# Fitting an antibody to a sigma-70 region 2 domain

A lone tryptophan sits among the charged and hydrophobic side chains of a mostly helical site on our target, an RNA polymerase sigma-70 region 2 domain-containing protein from Exiguobacterium. The binder is an antibody Fv. All structures and binding outcomes here are computer predictions, not measurements.

Target: MRTDTELFKQIELKNKQALEALYDRYEKSLYLFLTRMLNDENRVQLTLRQIFQDVWTSPNQYPSIHGYLIKAVKQVRSQREPIH

Starting design: VH: QVQLVQSGAEVKKPGSSVKVSCKASGYYFTYYNISWVRQAPGQGLEYLGIIYLFIDDINYNEKFKGRVTITADKSTSTAYMELSSLRSEDTAVYYCARGPGFRRRLEGSEGVWGQGTMVTVSS VL: DVVMTQSPLSLPVTLGQPASISCRSSQSVVDDDGNNYLYWFQQRPGQSPRRLIYKASNRVSGVPDRFSGSGSGTDFTLKISRVEAEDVGVYYCMQSLDDPRTFGQGTKLEIK

The predicted pose of the binder on its target:
């Protein structure tokens, strides 16, 4: 089984199987965490997708999935209430 | 129910272009891949390319380099494949197919293919 | 490109008898975690293809248990334990480890 560090290096080389492996490893735990934080299934799904889009486009931005999660949650919360 | 409905048959002259549409319904469009595969009469399957809607990424079969363009309109849940500089050997049925994307757990579910679009290239 | 070679290309079978189709890849289709990115498709006459087997040996939901896949690395087999009339068609293997995804030539299964 590849380590997270190995998966991120392979994603840097645009290996899609590495992104699939990372998704499979973390999707369920991220989903459960996001469900408790956001209480909105559409926002949960959007945030989950954004995490993995960010990993794919900028795999060097953070050393672990945790940084991508924090970034995505901050973005979703800052857009939570539209200005009227 | 999950469906992929393709645009109708086309007859084209050599040197022209064709754009085939693939309208998806019954599922979350961006969570799955859409691949494009063709089959010349009496021949096997040939892969053209794939759009990974989950990450907004596209991969092409380099055999078709510069002639195939794959796009999608998320607002209408429709994928497109455009083939340019048509030749007689491009005569084929063109299929779109939905793949599980990055959700390995969905690989066991029934796959979905469009009905096919016959493209005939003749002078 | 990864070349997928099927044998036989034509397979006449007596109804109720077993059938076996071989697929060989020009390079390994196994990822670093041991997953075989090898798939089997069935195309019945006049129909779109459908997926039968994923990751070499797993049946897609709704596929009868008379279909089984086996193999690893570069050598794969699709077996039908007892061929039925509805099994007539062309069978393709495909690899998806390397881009572009590539298909075998197809094996046409017919009833004698």
């Amino acid at each position: 089984m590849r380590t997270d560090t190995e998966l991120f290096k392979q994603i840097e080389l645009k290996n899609k199987q590495a992104l699939e492996a990372l998704y499979d490893r973390y999707e369920k735990s991220l989903y459960l965490f996001l469900t408790r934080m956001l209480n909105d299934e559409n926002r949960v799904q959007l945030t989950l997708r954004q995490i993995f889009q960010d990993v794919w486009t900028s795999p060097n931005q953070y050393p672990s999935i945790h940084g991508y999660l924090i970034k995505a949650v901050k973005q979703v919360r800052s857009q939570r209430e539209p200005i009227h | 129910q999950v469906q992929l409905v393709q645009s109708g048959a086309e007859v084209k002259k050599p040197g022209s272009s064709v754009k085939v549409s693939c309208k998806a319904s019954g599922y979350y469009f961006t969570y799955y891949n859409i691949s494009w595969v063709r089959q010349a009469p009496g021949q096997g399957l040939e892969y053209l390319g794939i759009i990974y809607l989950f990450i907004d990424d596209i991969n092409y079969n380099e055999k078709f380099k510069g002639r195939v363009t794959i796009t999608a309109d998320k607002s209408t849940s429709t994928a497109y494949m455009e083939l340019s500089s048509l030749r007689s050997e491009d005569t084929a049925v063109y299929y779109c197919a939905r793949g599980p994307g990055f959700r390995r757990r969905l690989e066991g579910s029934e796959g979905v293919w469009g009905q096919g679009t016959m493209v005939t290239v003749s002078s | 490109d990864v070349v997928m070679t099927q044998s036989p290309l034509s397979l006449p079978v007596t109804l109720g008898q077993p059938a076996s189709i071989s697929c060989r890849s020009s390079q390994s289709v196994v990822d670093d975690d041991g997953n075989n990115y090898l798939y089997w498709f069935q195309q019945r006459p006049g129909q779109s293809p459908r997926r039968l087997i994923y990751k070499a040996s797993n049946r897609v939901s709704g596929v009868p248990d008379r279909f089984s896949g086996s193999g690893s690395g570069t050598d794969f087999t699709l077996k039908i334990s007892r061929v039925e009339a509805e099994d007539v068609g062309v069978y393709y293997c495909m690899q998806s480890l390397d881009d572009p995804r590539t298909f075998g030539q197809g094996t046409k299964l017919e009833i004698k």

Numbering is sequential along each chain, and residues without a heavy-chain or light-chain label belong to the target. Initially, the antibody's CDR-H2 loop meets K16, L19, R49 and the tryptophan, W56. CDR-H3 lies along the stretch from K16 to E27, while the light chain reaches R2, Q17 and E20.

## Step 1. Heavy-chain Y28N and Y31N

Is replacing both tyrosines with asparagine predicted to enhance binding?

Result: Yes, it enhances predicted binding, and this design becomes the running best.

In CDR-H1, heavy-chain Y28 only grazes N42, and its replacement has no steady contact. Heavy-chain Y31 packs against and hydrogen-bonds to Q45, which asparagine merely brushes. These lost contacts do not explain the gain, and neither replacement can be credited alone.

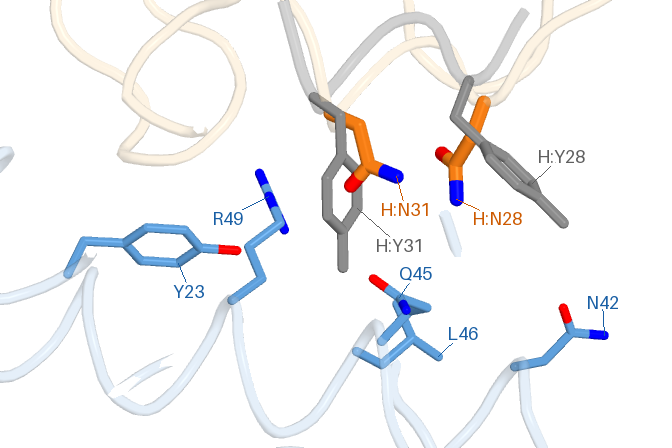
Heavy-chain Y28N and Y31N, with old side chains gray, new ones orange, and target residues including N42, Q45 and R49 blue. Only one of the repeated predictions is pictured each time, with dashes for its possible hydrogen bonds; some don't hold up in repeat predictions, and the text doesn't count them.

## Step 2. Heavy-chain T30L and light-chain L97F

Does this variant show enhanced modelled affinity over the running best?

Result: Yes, modelled affinity is enhanced, and both replacements carry forward.

Heavy-chain L30 in CDR-H1 rests against R49, as threonine does. Light-chain F97 in CDR-L3 keeps the backbone hydrogen bond to Q17, here without leucine's packing, and heavy-chain I55 gains contact with Q53. Leucine may suit the hydrocarbon stem of R49, but the two effects are not separated.

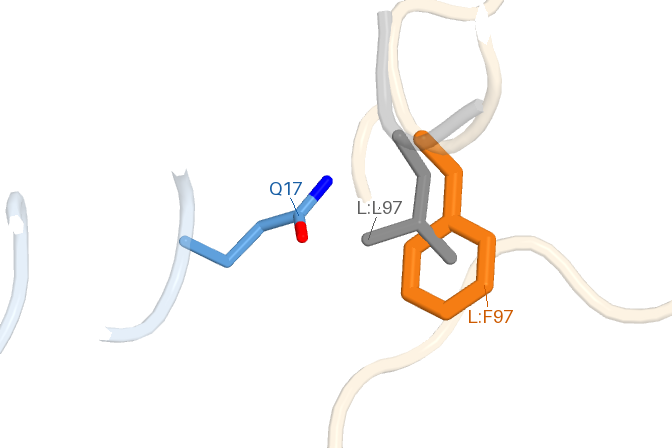
Light-chain L97F beside target Q17.

## Step 3. Heavy-chain R103F and light-chain N35K

Would you expect this pair to loosen the binder's hold?

Result: Yes, the predicted hold loosens, so the pair is dropped.

In the running best, heavy-chain R103 of CDR-H3 lies against Y23, hydrogen-bonds to Y23 and Q45, and forms a salt bridge with E27. Phenylalanine retains only the Y23 packing, and its rigid ring may fit poorly. Light-chain position 35 in CDR-L1 has no steady target contact either way, though it could act indirectly.

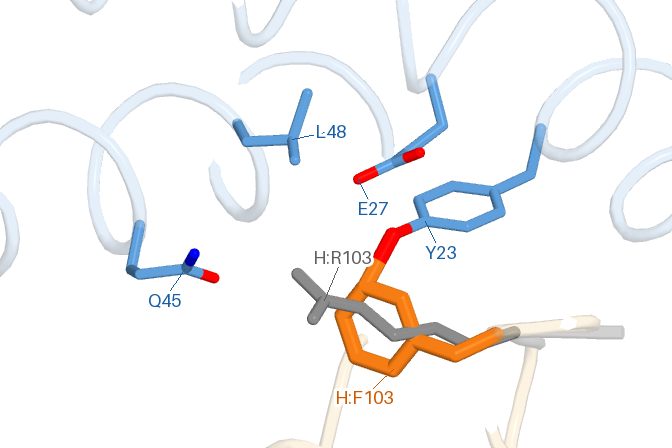
Heavy-chain R103F with target Y23, E27 and Q45.

## Step 4. Heavy-chain F102L and R103Y

What is the binding verdict on these CDR-H3 replacements?

Result: Unfavorable, with weaker computed binding. The running best stands.

Heavy-chain F102 spans K16, L19, E20 and Y23, whereas the smaller leucine misses K16. Heavy-chain Y103 keeps the packing and hydrogen bond with Y23 but gives up Q45 and E27. Reduced coverage, an awkward new ring, or both could be responsible.

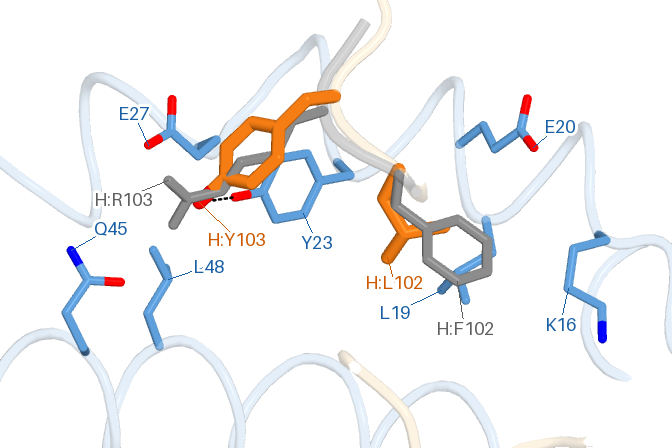
Heavy-chain F102L and R103Y with target K16, L19, E20, Y23, E27 and Q45.

## Step 5. Heavy-chain I55Y and light-chain D32E

Do these replacements enhance predicted binding?

Result: No, they greatly reduce predicted binding, and neither is kept.

Tyrosine at heavy-chain 55 in CDR-H2 meets L19, Q53 and W56, just as isoleucine does, and light-chain E32 in CDR-L1 adds a salt bridge to R2. However, K16 loses its packing with heavy-chain D57 and its hydrogen bond with heavy-chain N59, and heavy-chain R104 stops packing against E20. The bulkier tyrosine may be displacing its neighbours.

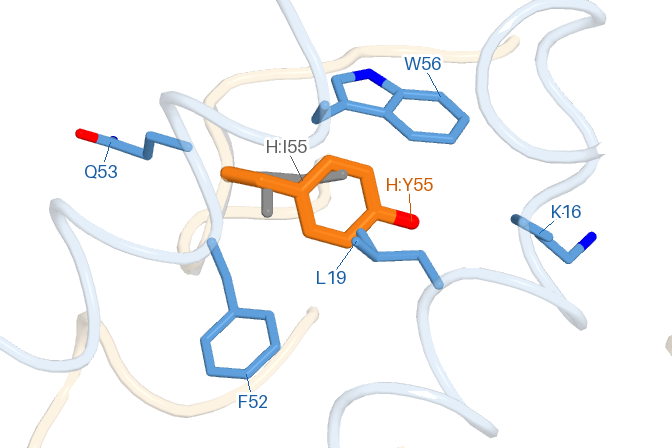
Heavy-chain I55Y among target K16, L19, Q53 and W56.

## Step 6. Heavy-chain I55T

Does threonine here give higher modelled affinity than the running best?

Result: No, modelled affinity is sharply diminished, and isoleucine stays.

Isoleucine nestles against L19, Q53 and W56, while threonine only skims L19, F52 and Q53. A new hydrogen bond from light-chain Y37 to E20 does not compensate. This single replacement suggests that a smaller, more polar side chain covers the hydrophobic patch poorly.

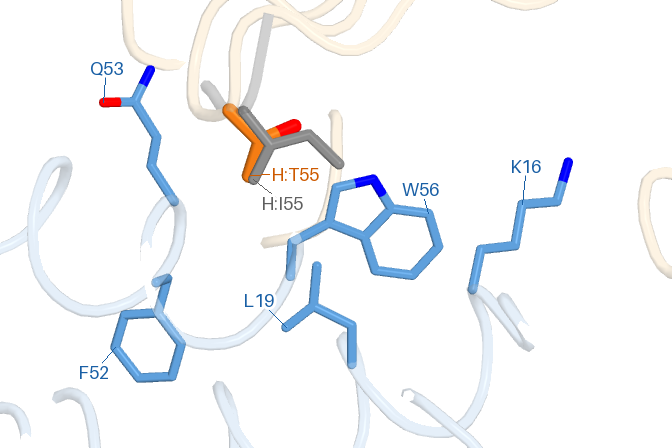
Heavy-chain I55T with target L19, F52, Q53 and W56.

## Step 7. Heavy-chain R103K and light-chain D32Y

Would you expect these two changes to loosen the hold?

Result: No, the predicted hold is about the same, and the running best is retained.

Heavy-chain K103 preserves only arginine's salt bridge with E27. Light-chain Y32 extends its packing from R2 to Q10, but salt bridges disappear between light-chain D31 and R2 and between heavy-chain R104 and E20. Gains and losses may cancel.

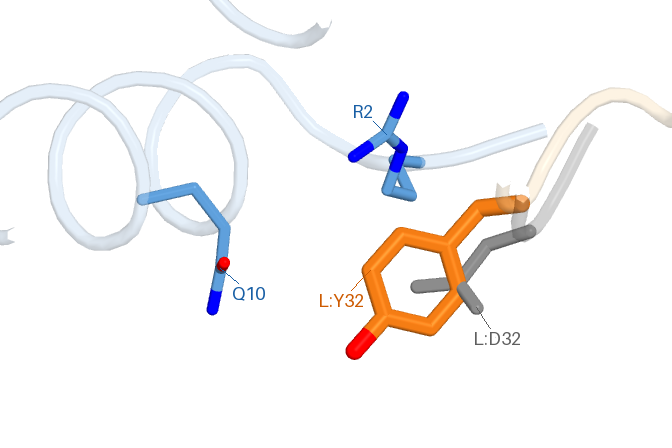
Light-chain D32Y beside target R2 and Q10.

## Step 8. Heavy-chain I55L and F102L

What is the verdict on leucine at both positions?

Result: Unfavorable, as computed binding weakens. Neither leucine carries forward.

Heavy-chain L55 keeps L19 and W56 but loses Q53, which gains a backbone hydrogen bond from heavy-chain F54. Heavy-chain L102 again misses K16. Both positions remain hydrophobic, so shape probably matters at one or both.

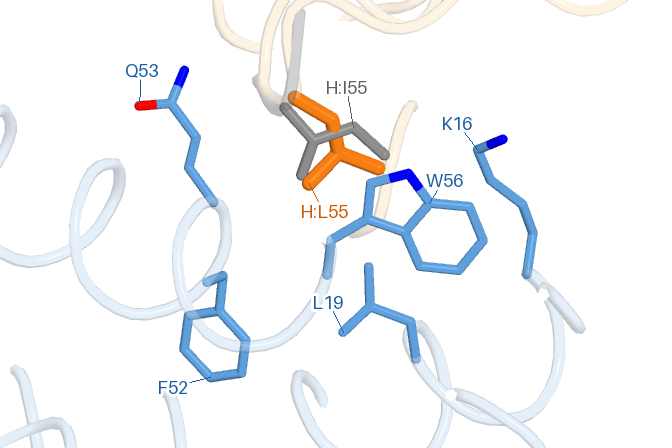
Heavy-chain I55L with target L19, Q53 and W56.

## Step 9. Heavy-chain I55S

Is serine here predicted to enhance binding?

Result: No, predicted binding falls steeply, and the replacement is discarded.

The complex cannot be modelled reliably, so there are no new contacts to read. As with threonine, the likely cost is the loss of isoleucine's nonpolar bulk against L19 and W56.

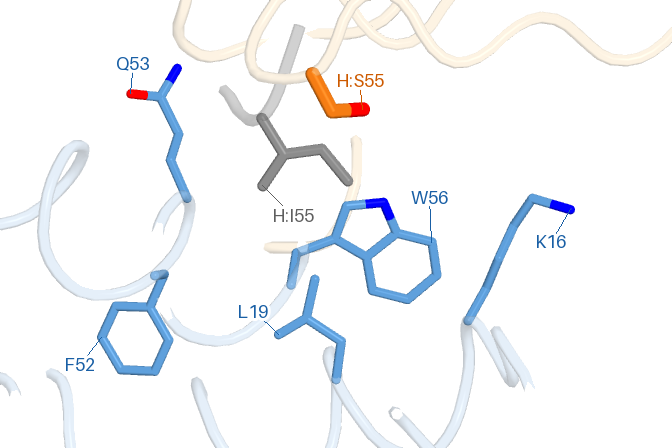
Heavy-chain I55S with target L19, F52 and W56.

## Step 10. Heavy-chain G101A and R103F

Does this CDR-H3 variant surpass the running best in modelled affinity?

Result: No, modelled affinity is greatly diminished, and both changes are dropped.

Heavy-chain G101 lightly touches E20, but alanine has no steady partner. Heavy-chain F103 again keeps only its Y23 packing. Heavy-chain F102 and R104 both lose packing with E20, as does heavy-chain I55 with Q53. The loop may need glycine's flexibility, although alanine is not tested alone.

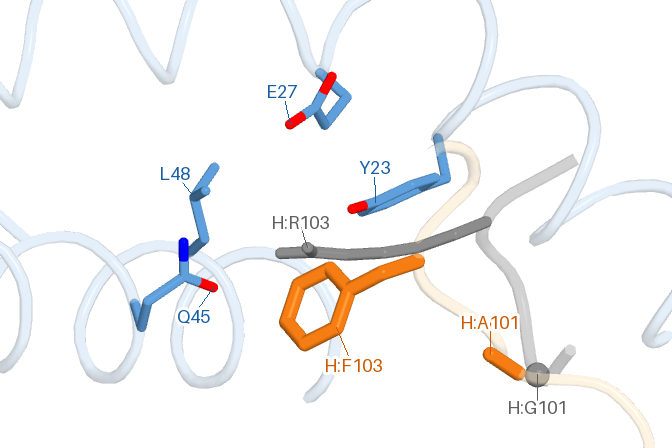
Heavy-chain G101A and R103F with target Y23, E27 and Q45.

## Step 11. Heavy-chain L30E

Would you expect glutamate facing R49 to loosen the hold?

Result: Yes, the predicted hold loosens, so leucine remains.

Glutamate keeps the packing against R49 and adds a salt bridge. Meanwhile, R49 loses its salt bridge with heavy-chain D56 and its hydrogen bonds to the backbone of heavy-chain L53 and F54. The new charge seems to draw the arginine away from its CDR-H2 partners.

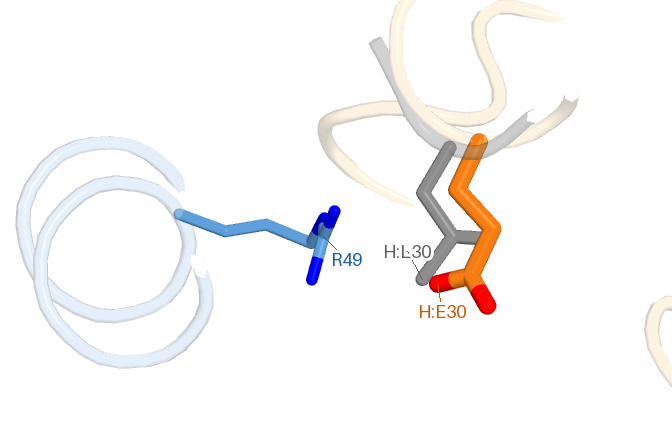
Heavy-chain L30E beside target R49.

## Step 12. Heavy-chain L30D

What is the binding verdict on the shorter acid?

Result: Unfavorable, with weaker predicted binding. Leucine is kept.

Aspartate trades packing against R49 for a salt bridge, and heavy-chain R104 loses both its packing and its salt bridge with E20. With either acid, a new charge pair apparently fails to repay what is lost elsewhere.

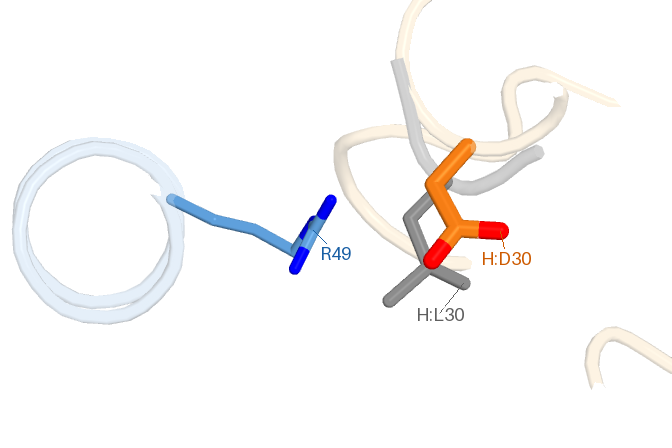
Heavy-chain L30D beside target R49.

## Step 13. Heavy-chain Y52K and F102G

Does this pair enhance computed binding?

Result: No, it reduces computed binding severely, and the running best stands.

No dependable arrangement of the complex emerges, so we can reason only from the old contacts. Heavy-chain Y52 in CDR-H2 leans on K16, which a lysine could repel. Glycine at heavy-chain 102 removes the ring covering K16, L19, E20 and Y23. Either change could do the damage.

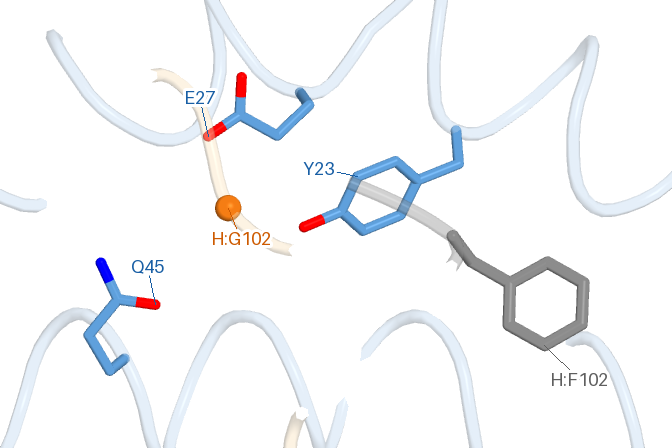
Heavy-chain F102G, with the old binder overlaid on the new pose, and target Y23, E27 and Q45.

## Step 14. Heavy-chain R103S

Does serine here enhance modelled affinity over the running best?

Result: Yes, modelled affinity is enhanced, making this the running best.

Serine still touches Y23 but gives up arginine's hydrogen bonds and E27 salt bridge, while heavy-chain I55 loses contact with Q53. The contacts alone do not explain the gain. A small side chain may ease crowding or repulsion between neighbouring heavy-chain R104 and R105. This also suggests that lost polar contacts are not why the aromatic variants fare poorly.

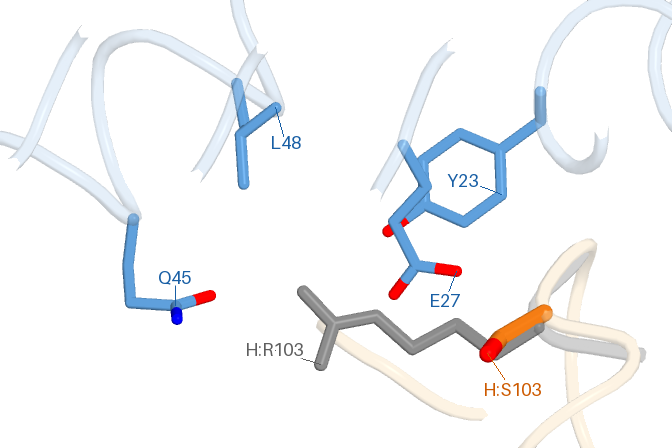
Heavy-chain R103S with target Y23, E27 and Q45.

## Step 15. Heavy-chain R105Y

Would you expect tyrosine at this CDR-H3 position to loosen the hold?

Result: Yes, the predicted hold loosens greatly, and arginine stays.

Tyrosine rests against E27 but cannot replace the salt bridge. Heavy-chain R104 also loses E20, and heavy-chain F102 loses K16. With serine now at heavy-chain 103, the remaining bridge to E27 may anchor the whole loop.

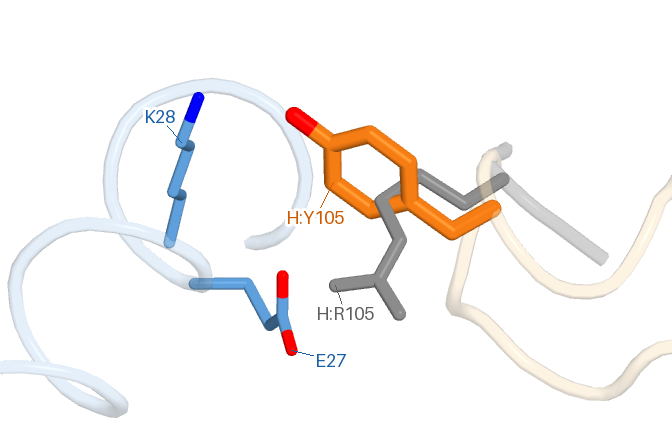
Heavy-chain R105Y beside target E27 and K28.

## What this target wants

The best design comes from step 14 and combines heavy-chain Y28N, T30L, Y31N and R103S with light-chain L97F. Its predicted binding is far better than the starting design's, and its interface is modelled with confidence.

Final design: VH: QVQLVQSGAEVKKPGSSVKVSCKASGYNFLNYNISWVRQAPGQGLEYLGIIYLFIDDINYNEKFKGRVTITADKSTSTAYMELSSLRSEDTAVYYCARGPGFSRRLEGSEGVWGQGTMVTVSS VL: DVVMTQSPLSLPVTLGQPASISCRSSQSVVDDDGNNYLYWFQQRPGQSPRRLIYKASNRVSGVPDRFSGSGSGTDFTLKISRVEAEDVGVYYCMQSFDDPRTFGQGTKLEIK

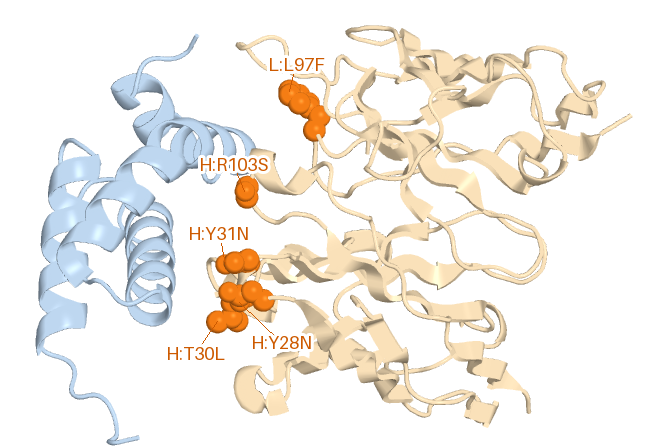
The final complex, with the target pale blue, the binder pale orange, and side chains that differ from the start as orange spheres.

The predictions favor a well-fitted hydrophobic centre, most clearly isoleucine at heavy-chain 55 against L19 and W56. Phenylalanine also appears preferred at heavy-chain 102, though it is only replaced alongside other changes. Heavy-chain F54, never varied, covers Y23, R49 and F52.

Around that centre, they favor arginine at heavy-chain 105 for E27, a small serine at heavy-chain 103 beside Y23, and leucine over an acid at heavy-chain 30. Other charge pairs are modelled but not directly tested, including heavy-chain R104 with E20 and D24, heavy-chain D56 with R49, heavy-chain D57 with K16, and light-chain D31 and D33 with R2.

The predictions argue against small polar residues at heavy-chain 55, tyrosine at heavy-chain 105 and, less certainly, aromatic rings at heavy-chain 55 or 103. They also discourage adding a salt bridge at the expense of contacts already in place.